Fitting a minibinder to a Cytophagales nucleotidyltransferase

The site on this nucleotidyltransferase from Cytophagales poses a mixed chemical problem. Aromatic rings and prolines offer nonpolar surface, but they lie among charged side chains and exposed loop backbone. A binder has to cover the former without leaving the latter stripped of water and short of partners.

Target sequence: MAYDDPNHNVFEIFKRNAVEYMVVGGFAVSYYGDYRKSKTASGHELDKPDLDFWYNPSYENYYRLLNALQELGRDVTRYRDDPAPSPKKSVFKYEFDDYTLDVLPIIKASLKFWEAYTRRKVIEQNGIEIPFISLDDLIQDKQAMGRQKDLADIENLKRNNPPQVS

Starting binder, 80 residues: NEEEEKEERAYMVKIHKIIMNEKAKGEFSADDVVKEALKLLGGEEKIELLKKLLDDLEESADPEIRELIKKIKEKVKELQ

Predicted starting complex, target first:
């Protein structure tokens, strides 16, 4: 039900709580690799996706993130009550029935969150906005990760998104 | 050390709250933020610590908040 119900949809909950974030990782690779930019996900009986969110590790956004996670049904009390939080080092990993969610304050690429955020690609699916890392920034992150599967992802991304001929 | 870093993070979250409370008033006073932050830290002798914490807060701050931190830093500079 995560994708069918805006009140319980992870993307809608993050938007409703004004969390500053971008989708990265495999879900972003799938978006750009499949050219599904204009298609809605609601027409799919999909495999359980692995979602990776890169969030802005400011204190204000950290507490907005905690509010979103609480709305998703997670107990965030120990984070909310921490008198000395470390947003820049806080990683949140959850498994839900319909997806897994990793929320990270940093990626492997040497990119500043706000600069990458200005380049983000916001896609609307069934009235729900999904903010993706830009293609170029995704490739940079995969290059920095450098595993064989990441290099394969880069090849797929370039094949499915050829440079525009000027 | 780790104990000092934890204490500094505790001060940073409190200074962040001071900034956000002042912003919510609708009439932002950088001078009031500096006064309250130095009181929190233990007095005007802590001005170098305040400068360090403001630099750290500025790094990831939203653009609007970053501009407020810049105003606060200018007020801190006037005390030196």
């Amino acid at each position: 039900m995560a994708y069918d119900d805006p009140n319980h949809n992870v993307f809608e909950i993050f938007k409703r709580n004004a969390v500053e974030y971008m989708v990265v990782g495999g879900f972003a690779v799938s978006y750009y690799g499949d050219y599904r930019k204009s298609k809605t996900a609601s027409g799919h009986e999909l495999d359980k996706p692995d979602l990776d969110f890169w969030y802005n590790p400011s204190y204000e956004n950290y507490y907005r993130l905690l509010n979103a996670l609480q709305e998703l049904g997670r107990d965030v009390t120990r984070y909310r009550d921490d008198p000395a939080p470390s947003p820049k080092k806080s990683v949140f990993k959850y498994e839900f029935d319909d997806y897994t969610l990793d929320v990270l304050p940093i990626i492997k690429a040497s990119l500043k969150f706000w600069e990458a955020y200005t380049r983000r690609k916001v896609i609307e699916q069934n009235g729900i906005e999904i903010p993706f890392i830009s293609l170029d920034d995704l490739i940079q992150d995969k290059q920095a990760m450098g595993r064989q599967k990441d290099l394969a992802d880069i090849e797929n991304l370039k094949r499915n998104n050829p440079p525009q001929v000027s | 050390n780790e104990e000092e870093e934890k204490e500094e993070r505790a001060y940073m979250v409190k200074i962040h709250k001071i900034i956000m409370n002042e912003k919510a008033k609708g009439e932002f006073s950088a001078d009031d933020v500096v006064k309250e932050a130095l009181k929190l830290l233990g007095g005007e002798e802590k001005i170098e610590l305040l400068k360090k914490l403001l630099d750290d807060l500025e790094e990831s701050a939203d653009p609007e908040i970053r501009e407020l931190i810049k105003k606060i830093k200018e007020k801190v500079k006037e005390l030196q």

Every structure and binding outcome here comes from prediction, and nothing has been measured.

At the start, the binder's helix 1 lies across the target's Tyr59 and the loop around Ala84. The end of helix 3, the following loop and the start of helix 4 meet the target near Asn56, Lys88 and Trp114. Substitutions are always in the binder, and each design is made from and compared with the best one so far, called the parent.

The first design is E48D/S60N, both in helix 3. Glu48 has no lasting contact with the target, while Ser60 rests against target Pro57 and Ser58 and makes backbone hydrogen bonds to Asn56 and Trp114. Predicted binding is stronger, and this design becomes the parent. Asn60 keeps the same partners and Asp48 gains none, so the contacts do not explain the gain.

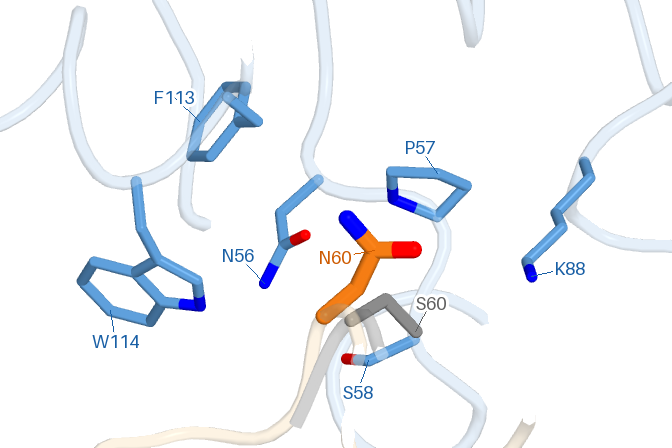
S60N near target Asn56, Pro57, Ser58 and Trp114, with the old side chain gray, the new one orange and target residues blue. In every panel, a dashed line is a polar contact in that particular model; the text goes by what most predictions agree on, which may be fewer bonds.

N60W/P63D changes that same asparagine along with Pro63, which opens helix 4 and lies against target Trp114. Computed binding goes down sharply. Trp60 reaches target Lys88 but loses the backbone hydrogen bond to Trp114, and Asp63 only grazes that ring. Both changes probably loosen the hold on the target's tryptophan.

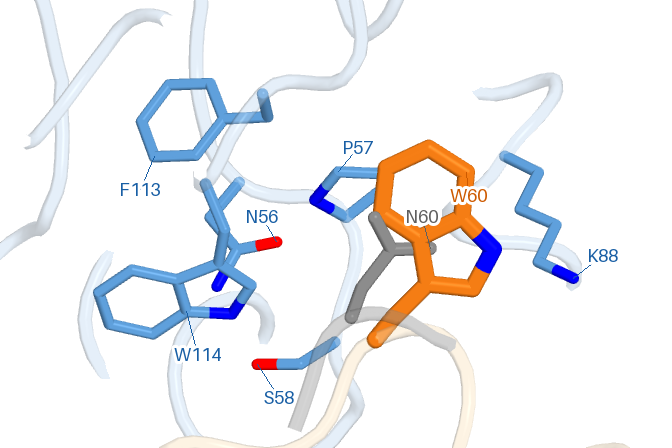
N60W beside target Asn56, Pro57, Lys88 and Trp114.

Next comes V13F/D62N/R66M. Val13 in helix 1 touches target Tyr59 and Pro85. The loop residue Asp62 forms a salt bridge with target Arg64 but sits near Glu20 and Glu60, and Arg66 in helix 4 brushes target Trp114. Predicted binding is about the same, so the parent stays. Phe13 adds target Tyr63, Asn62 meets Trp114, and Met66 has no stable partner. Elsewhere, binder Glu5 pairs with target Lys89, while binder Arg9 loses its packing against Ala84. Gains and losses may cancel.

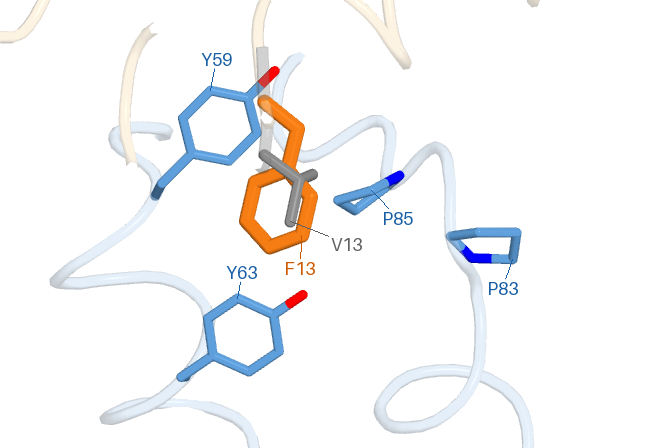
V13F among target Tyr59, Tyr63, Pro83 and Pro85.

In K6D/A61Q, the residues replaced are Lys6 in helix 1, which skims target Ala84, and Ala61 in the loop, which makes a backbone hydrogen bond to target Trp114. This design is expected to be a much weaker binder. It cannot be placed reliably on the target, so there are no new contacts to read. Either the charge reversal or the larger loop residue could be responsible.

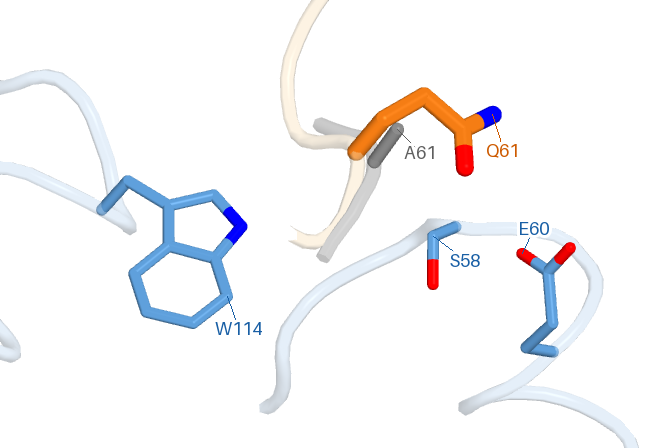
A61Q with target Ser58, Glu60 and Trp114.

L57P/E59D/D62W alters helix 3 and the loop. Leu57 contacts target Tyr59, Glu59 forms a salt bridge with target Lys88, and Asp62 pairs with target Arg64. Predicted binding is far weaker. Pro57 and Asp59 lose their partners, and binder residues 60 and 61 lose their backbone bonds to target Trp114, although Trp62 touches that ring and hydrogen-bonds to target Glu20. Proline may distort the helix, and aspartate may be too short to reach the lysine.

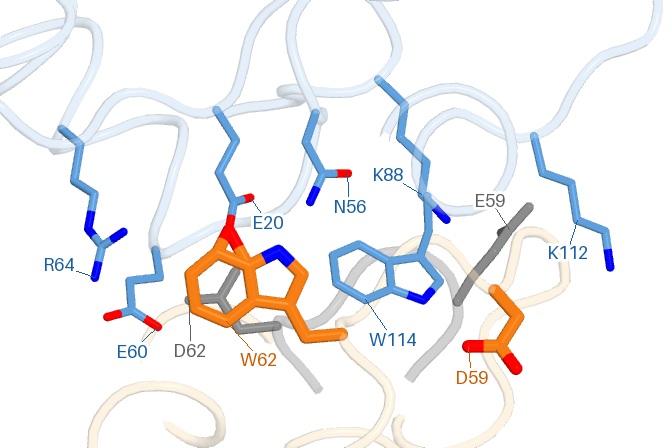
D62W and E59D near target Glu20, Arg64, Lys88 and Trp114.

With E5Y/E59M/A61L, the changes fall on Glu5 in helix 1, in slight contact with target Lys89, and on Glu59 and Ala61, the partners of target Lys88 and Trp114. Computed binding drops steeply, and no dependable bound arrangement emerges. Methionine cannot form the salt bridge and leucine may crowd the loop, but the three effects cannot be separated.

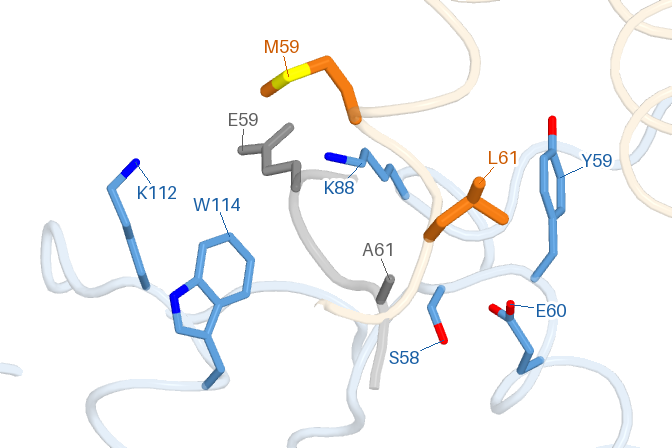
A61L and E59M alongside target Ser58, Lys88 and Trp114.

E5V/R9Y pairs another change at Glu5 with one at Arg9, a helix 1 residue that lies along target Ala84 and Ser86 and hydrogen-bonds to the Ala84 backbone. The result is expected to be a far weaker binder, and its position on the target is uncertain. A plausible cause is the loss of arginine's flexible reach and its hydrogen-bond donors, which suit exposed backbone carbonyls.

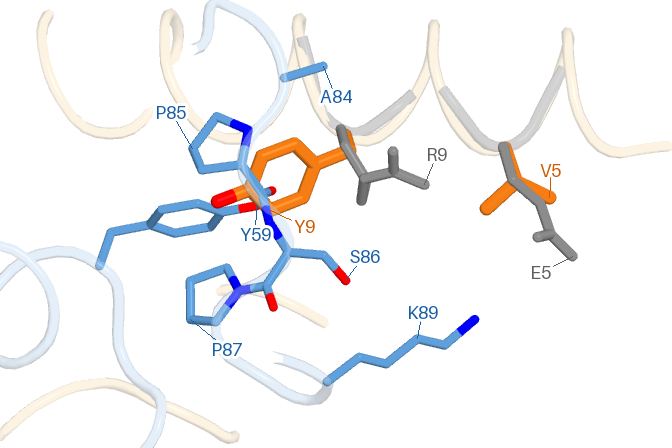
R9Y and E5V, laid onto the parent's pose, near target Ala84, Pro85, Ser86 and Lys89.

R9K/D48K revisits Arg9 at the target loop and reverses the charge of Asp48, which lies outside the interface. Predicted binding is weaker. Lys9 still touches target Ala84 and Ser86 but makes no hydrogen bond to the backbone. This suggests that positive charge alone does not replace arginine's guanidinium group, although position 48 may also contribute.

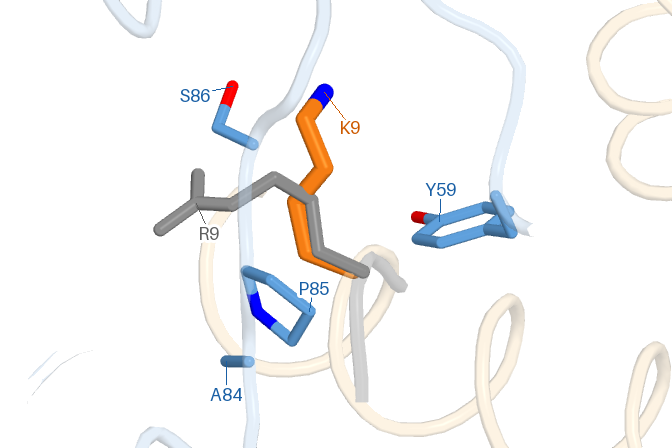
R9K next to target Ala84, Pro85 and Ser86.

Farther along helix 1 is H16T/E22D. His16 sits against target Tyr59 and Glu60, and Glu22 has no regular partner. Computed binding goes up, and both substitutions are carried forward. Thr16 keeps the same neighbours and Asp22 stays out of contact. Elsewhere, binder Lys6 settles against target Ala84, Arg9 gains a hydrogen bond to the target's Pro85 backbone, and Val13 reaches target Tyr63. In the binder's loop, Ala61 loses its bond to Trp114, and Asp62 loses both the Arg64 salt bridge and its close approach to Glu60. The smaller threonine may let helix 1 seat more closely.

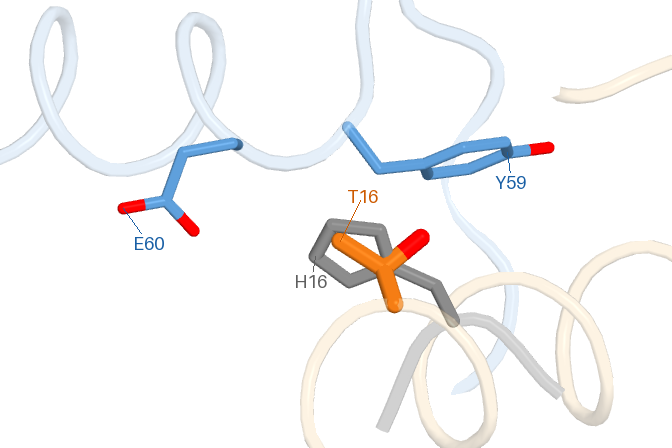
H16T beside target Tyr59 and Glu60.

V13A/I65T changes Val13, now touching target Tyr59, Tyr63 and Pro85, and Ile65 in helix 4, which has no persistent contact. Predicted binding is essentially unchanged, and the parent is retained. Ala13 loses Tyr63, while Thr65 hydrogen-bonds to target Glu60. Like charges also draw together, binder Lys23 with target Arg64 and binder Asp62 with target Glu60. The new bond may offset these costs.

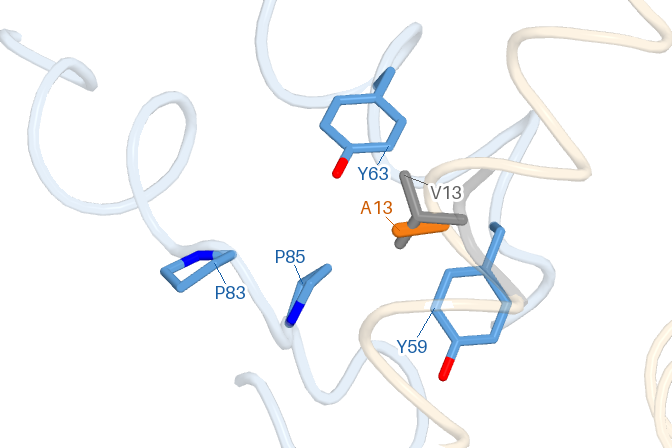
V13A facing target Tyr59, Tyr63 and Pro85.

V13I/K14L replaces the same valine and its neighbour Lys14, which does not engage the target. Computed binding goes down by a large margin. Ile13 loses target Tyr63 and Leu14 finds no partner. Along the helix, binder Arg9 loses a hydrogen bond to Ser86, Ala10 leaves target Ala84, and Thr16 leaves target Tyr59. Helix 1 seems to shift, though size alone is an unlikely cause, since an earlier design tolerates phenylalanine at position 13.

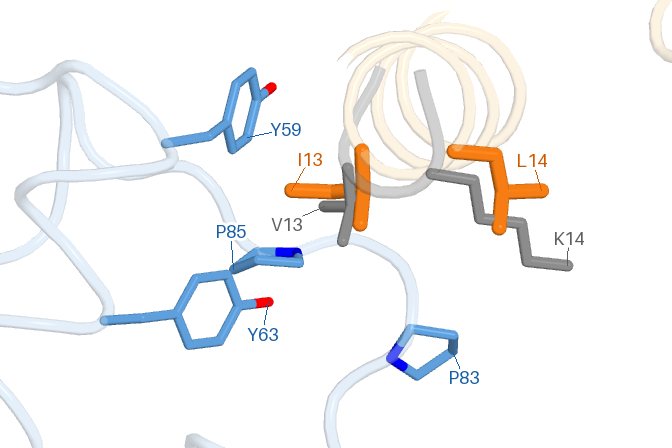
V13I and K14L with target Tyr59, Tyr63, Pro83 and Pro85.

V13A/M20L/L41I combines alanine at position 13 with changes to Met20 in helix 1, which contacts target Glu60, and Leu41 in helix 2, away from the interface. The design is expected to bind about as well as the parent, which stays. Ala13 again loses target Tyr63, Leu20 only brushes Glu60, and Ile41 makes no contact. Binder Ile65 and Asp62 approach Glu60, and Asp62 regains target Arg64. The Tyr63 contact appears dispensable in these combinations.

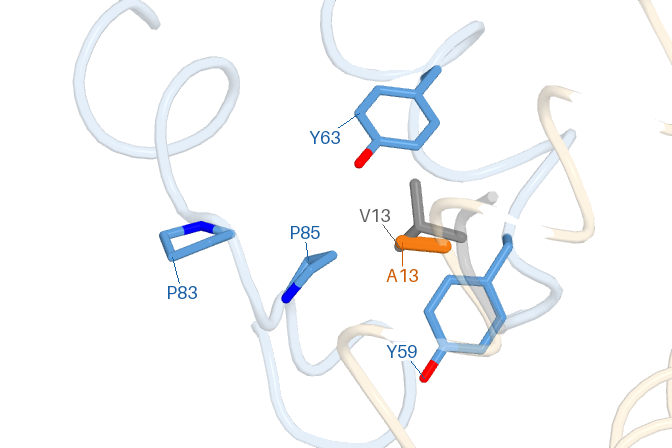
V13A amid target Tyr59, Tyr63, Pro83 and Pro85.

A10L/P63V involves both halves of the interface: Ala10 in helix 1 touches target Ala84, and Pro63 lies against target Trp114. Predicted binding is much weaker. Leu10 meets target Pro83 instead, and Val63 has no stable contact. Leucine may be too bulky beside the target loop, and valine probably cannot reproduce proline's fit against the indole ring.

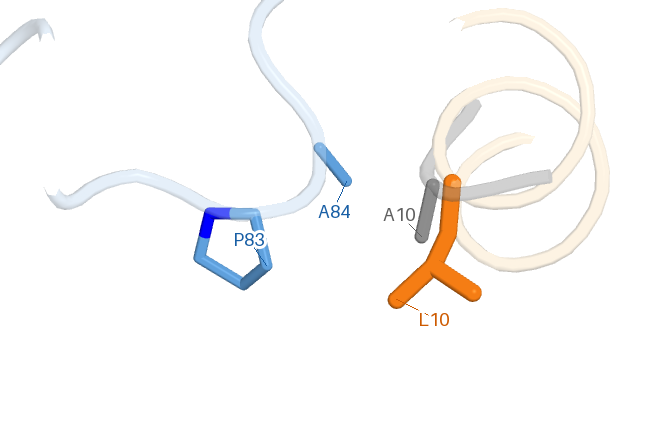
A10L near target Pro83 and Ala84.

T16Y/N60V replaces Thr16, beside target Tyr59 and Glu60, and Asn60, with its backbone bonds to target Asn56 and Trp114. Computed binding falls a long way. Tyr16 keeps its neighbours, but Val60 loses both bonds and touches only target Lys88. Helix 1 also gives up its bond to Pro85, its Tyr63 contact and the contact of Met20 with Glu60. Valine branches close to the backbone and may disfavor the conformation needed at the end of helix 3, while tyrosine may displace helix 1.

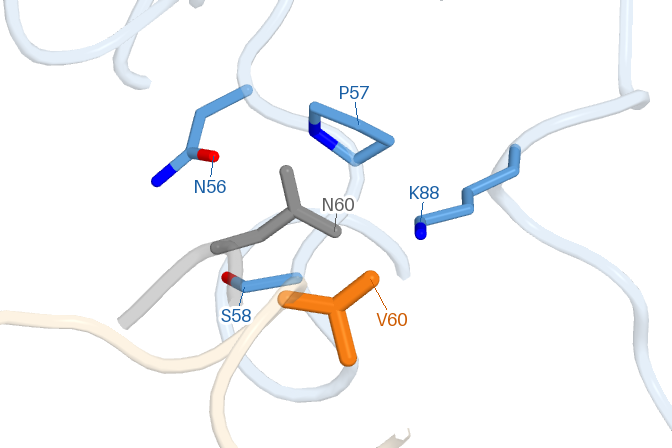
N60V with target Asn56, Pro57, Ser58 and Lys88.

In K6V/A61V, valines take the place of Lys6, which rests on target Ala84, and Ala61, now only lightly touching target Trp114. This is expected to be a weaker binder. Val6 makes only glancing contact with Ala84, as Val61 does with target Ser58 and Trp114. Lysine's reach is apparently lost without useful packing from the added bulk in the loop.

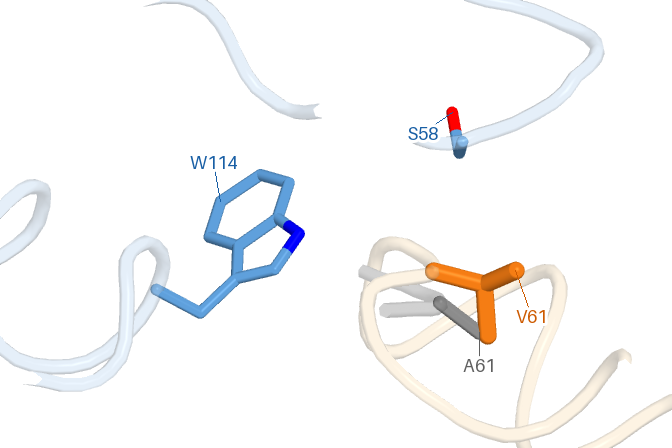
A61V beside target Ser58 and Trp114.

M12T/N60D changes Met12, a helix 1 contact of target Tyr59, and Asn60, which lies against target Pro57 and Ser58. Predicted binding is weaker. Yet Thr12 still touches Tyr59, and Asp60 keeps its packing and backbone bonds while adding a salt bridge to target Lys88. The contacts give no clear explanation, though the shorter threonine may cover less of the tyrosine.

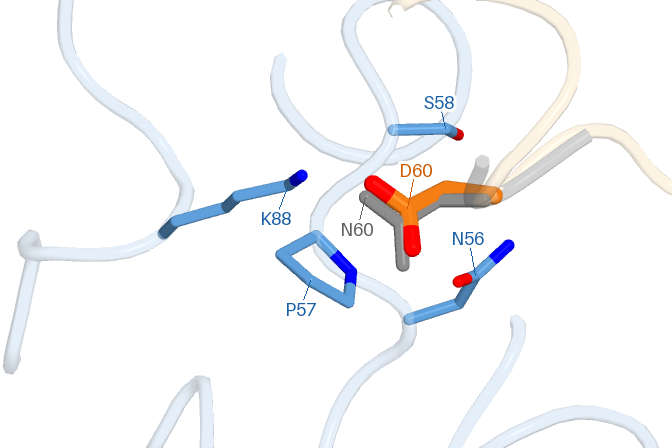
N60D among target Asn56, Pro57, Ser58 and Lys88.

M20L/D62S/I65T centres on the target's acidic residues. Met20 touches target Glu60, Asp62 contacts target Trp114 while lying near Glu20, and Ile65 has no steady partner. Computed binding goes up, making this the new parent. Leu20 lies against Glu60, Ser62 keeps the Trp114 contact without a negative charge, and Thr65 hydrogen-bonds to Glu60. Relief of repulsion together with the new bond is a likely reason, although no design tests any of these substitutions alone.

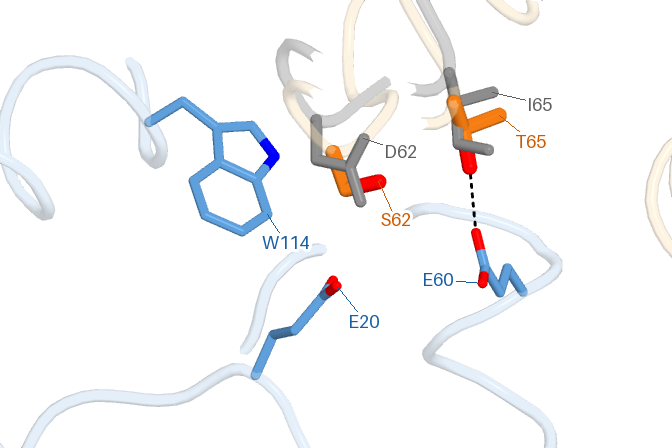
D62S and I65T near target Glu20, Glu60 and Trp114.

K6H/R9F/V13Q returns to helix 1. Lys6 touches target Ala84, Arg9 hydrogen-bonds to target Ser86 and the backbone of Ala84 and Pro85, and Val13 meets target Tyr59, Tyr63 and Pro85. Predicted binding is weaker. The new residues keep the packing partners, Gln13 adds a hydrogen bond to Tyr63, and binder Glu5 pairs with target Lys89. However, Phe9 makes none of arginine's hydrogen bonds and binder Thr16 leaves Glu60, losses that probably outweigh the additions.

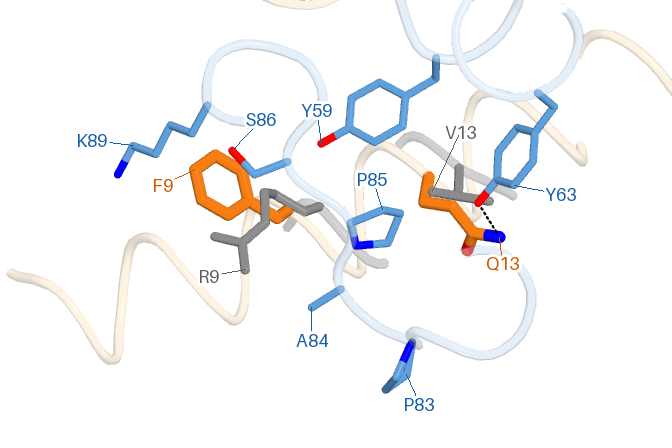
R9F and V13Q with target Tyr59, Tyr63, Ala84, Pro85 and Ser86.

The best design overall is therefore the one that adds M20L/D62S/I65T to E48D/S60N and H16T/E22D. Its predicted binding is much stronger than that of the starting design, and its interface is modelled with confidence.

Final sequence: NEEEEKEERAYMVKITKIILNDKAKGEFSADDVVKEALKLLGGEEKIDLLKKLLDDLEENASPETRELIKKIKEKVKELQ

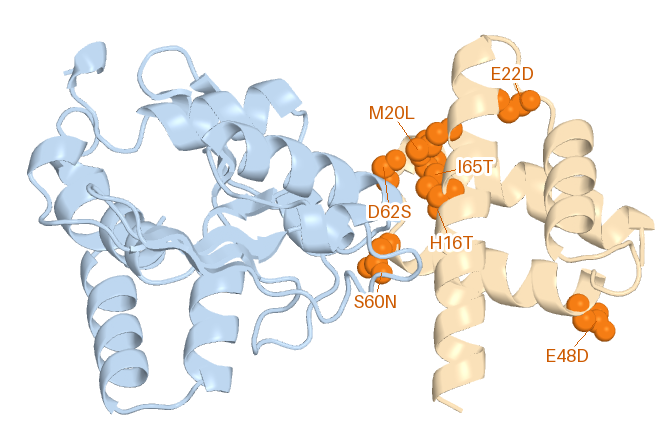
The whole final complex, with the target pale blue, the binder pale orange and side chains that differ from the start as orange spheres.

Because substitutions always come in groups here, the preferences of single positions are inferences. On helix 1, the predictions favor arginine at position 9 to hydrogen-bond with the target loop from Ala84 to Ser86, supported by a long Lys6 and a small Ala10. Binder Met12, Val13, a compact Thr16 and, from helix 3, Leu57 surround target Tyr59. Position 13 has some latitude, as designs with alanine or phenylalanine hold level, whereas those with isoleucine or glutamine fall back.

From the end of helix 3 into helix 4, the predictions favor Glu59 to reach target Lys88, Asn60 and a small Ala61 to make backbone hydrogen bonds, and Pro63 against target Trp114. Near target Glu20 and Glu60 they favor neutral binder side chains: leucine at 20, serine at 62 and a hydrogen-bonding threonine at 65. They argue against replacing Arg9 or Pro63, putting proline at 57, and placing bulky or branched residues at 60 and 61.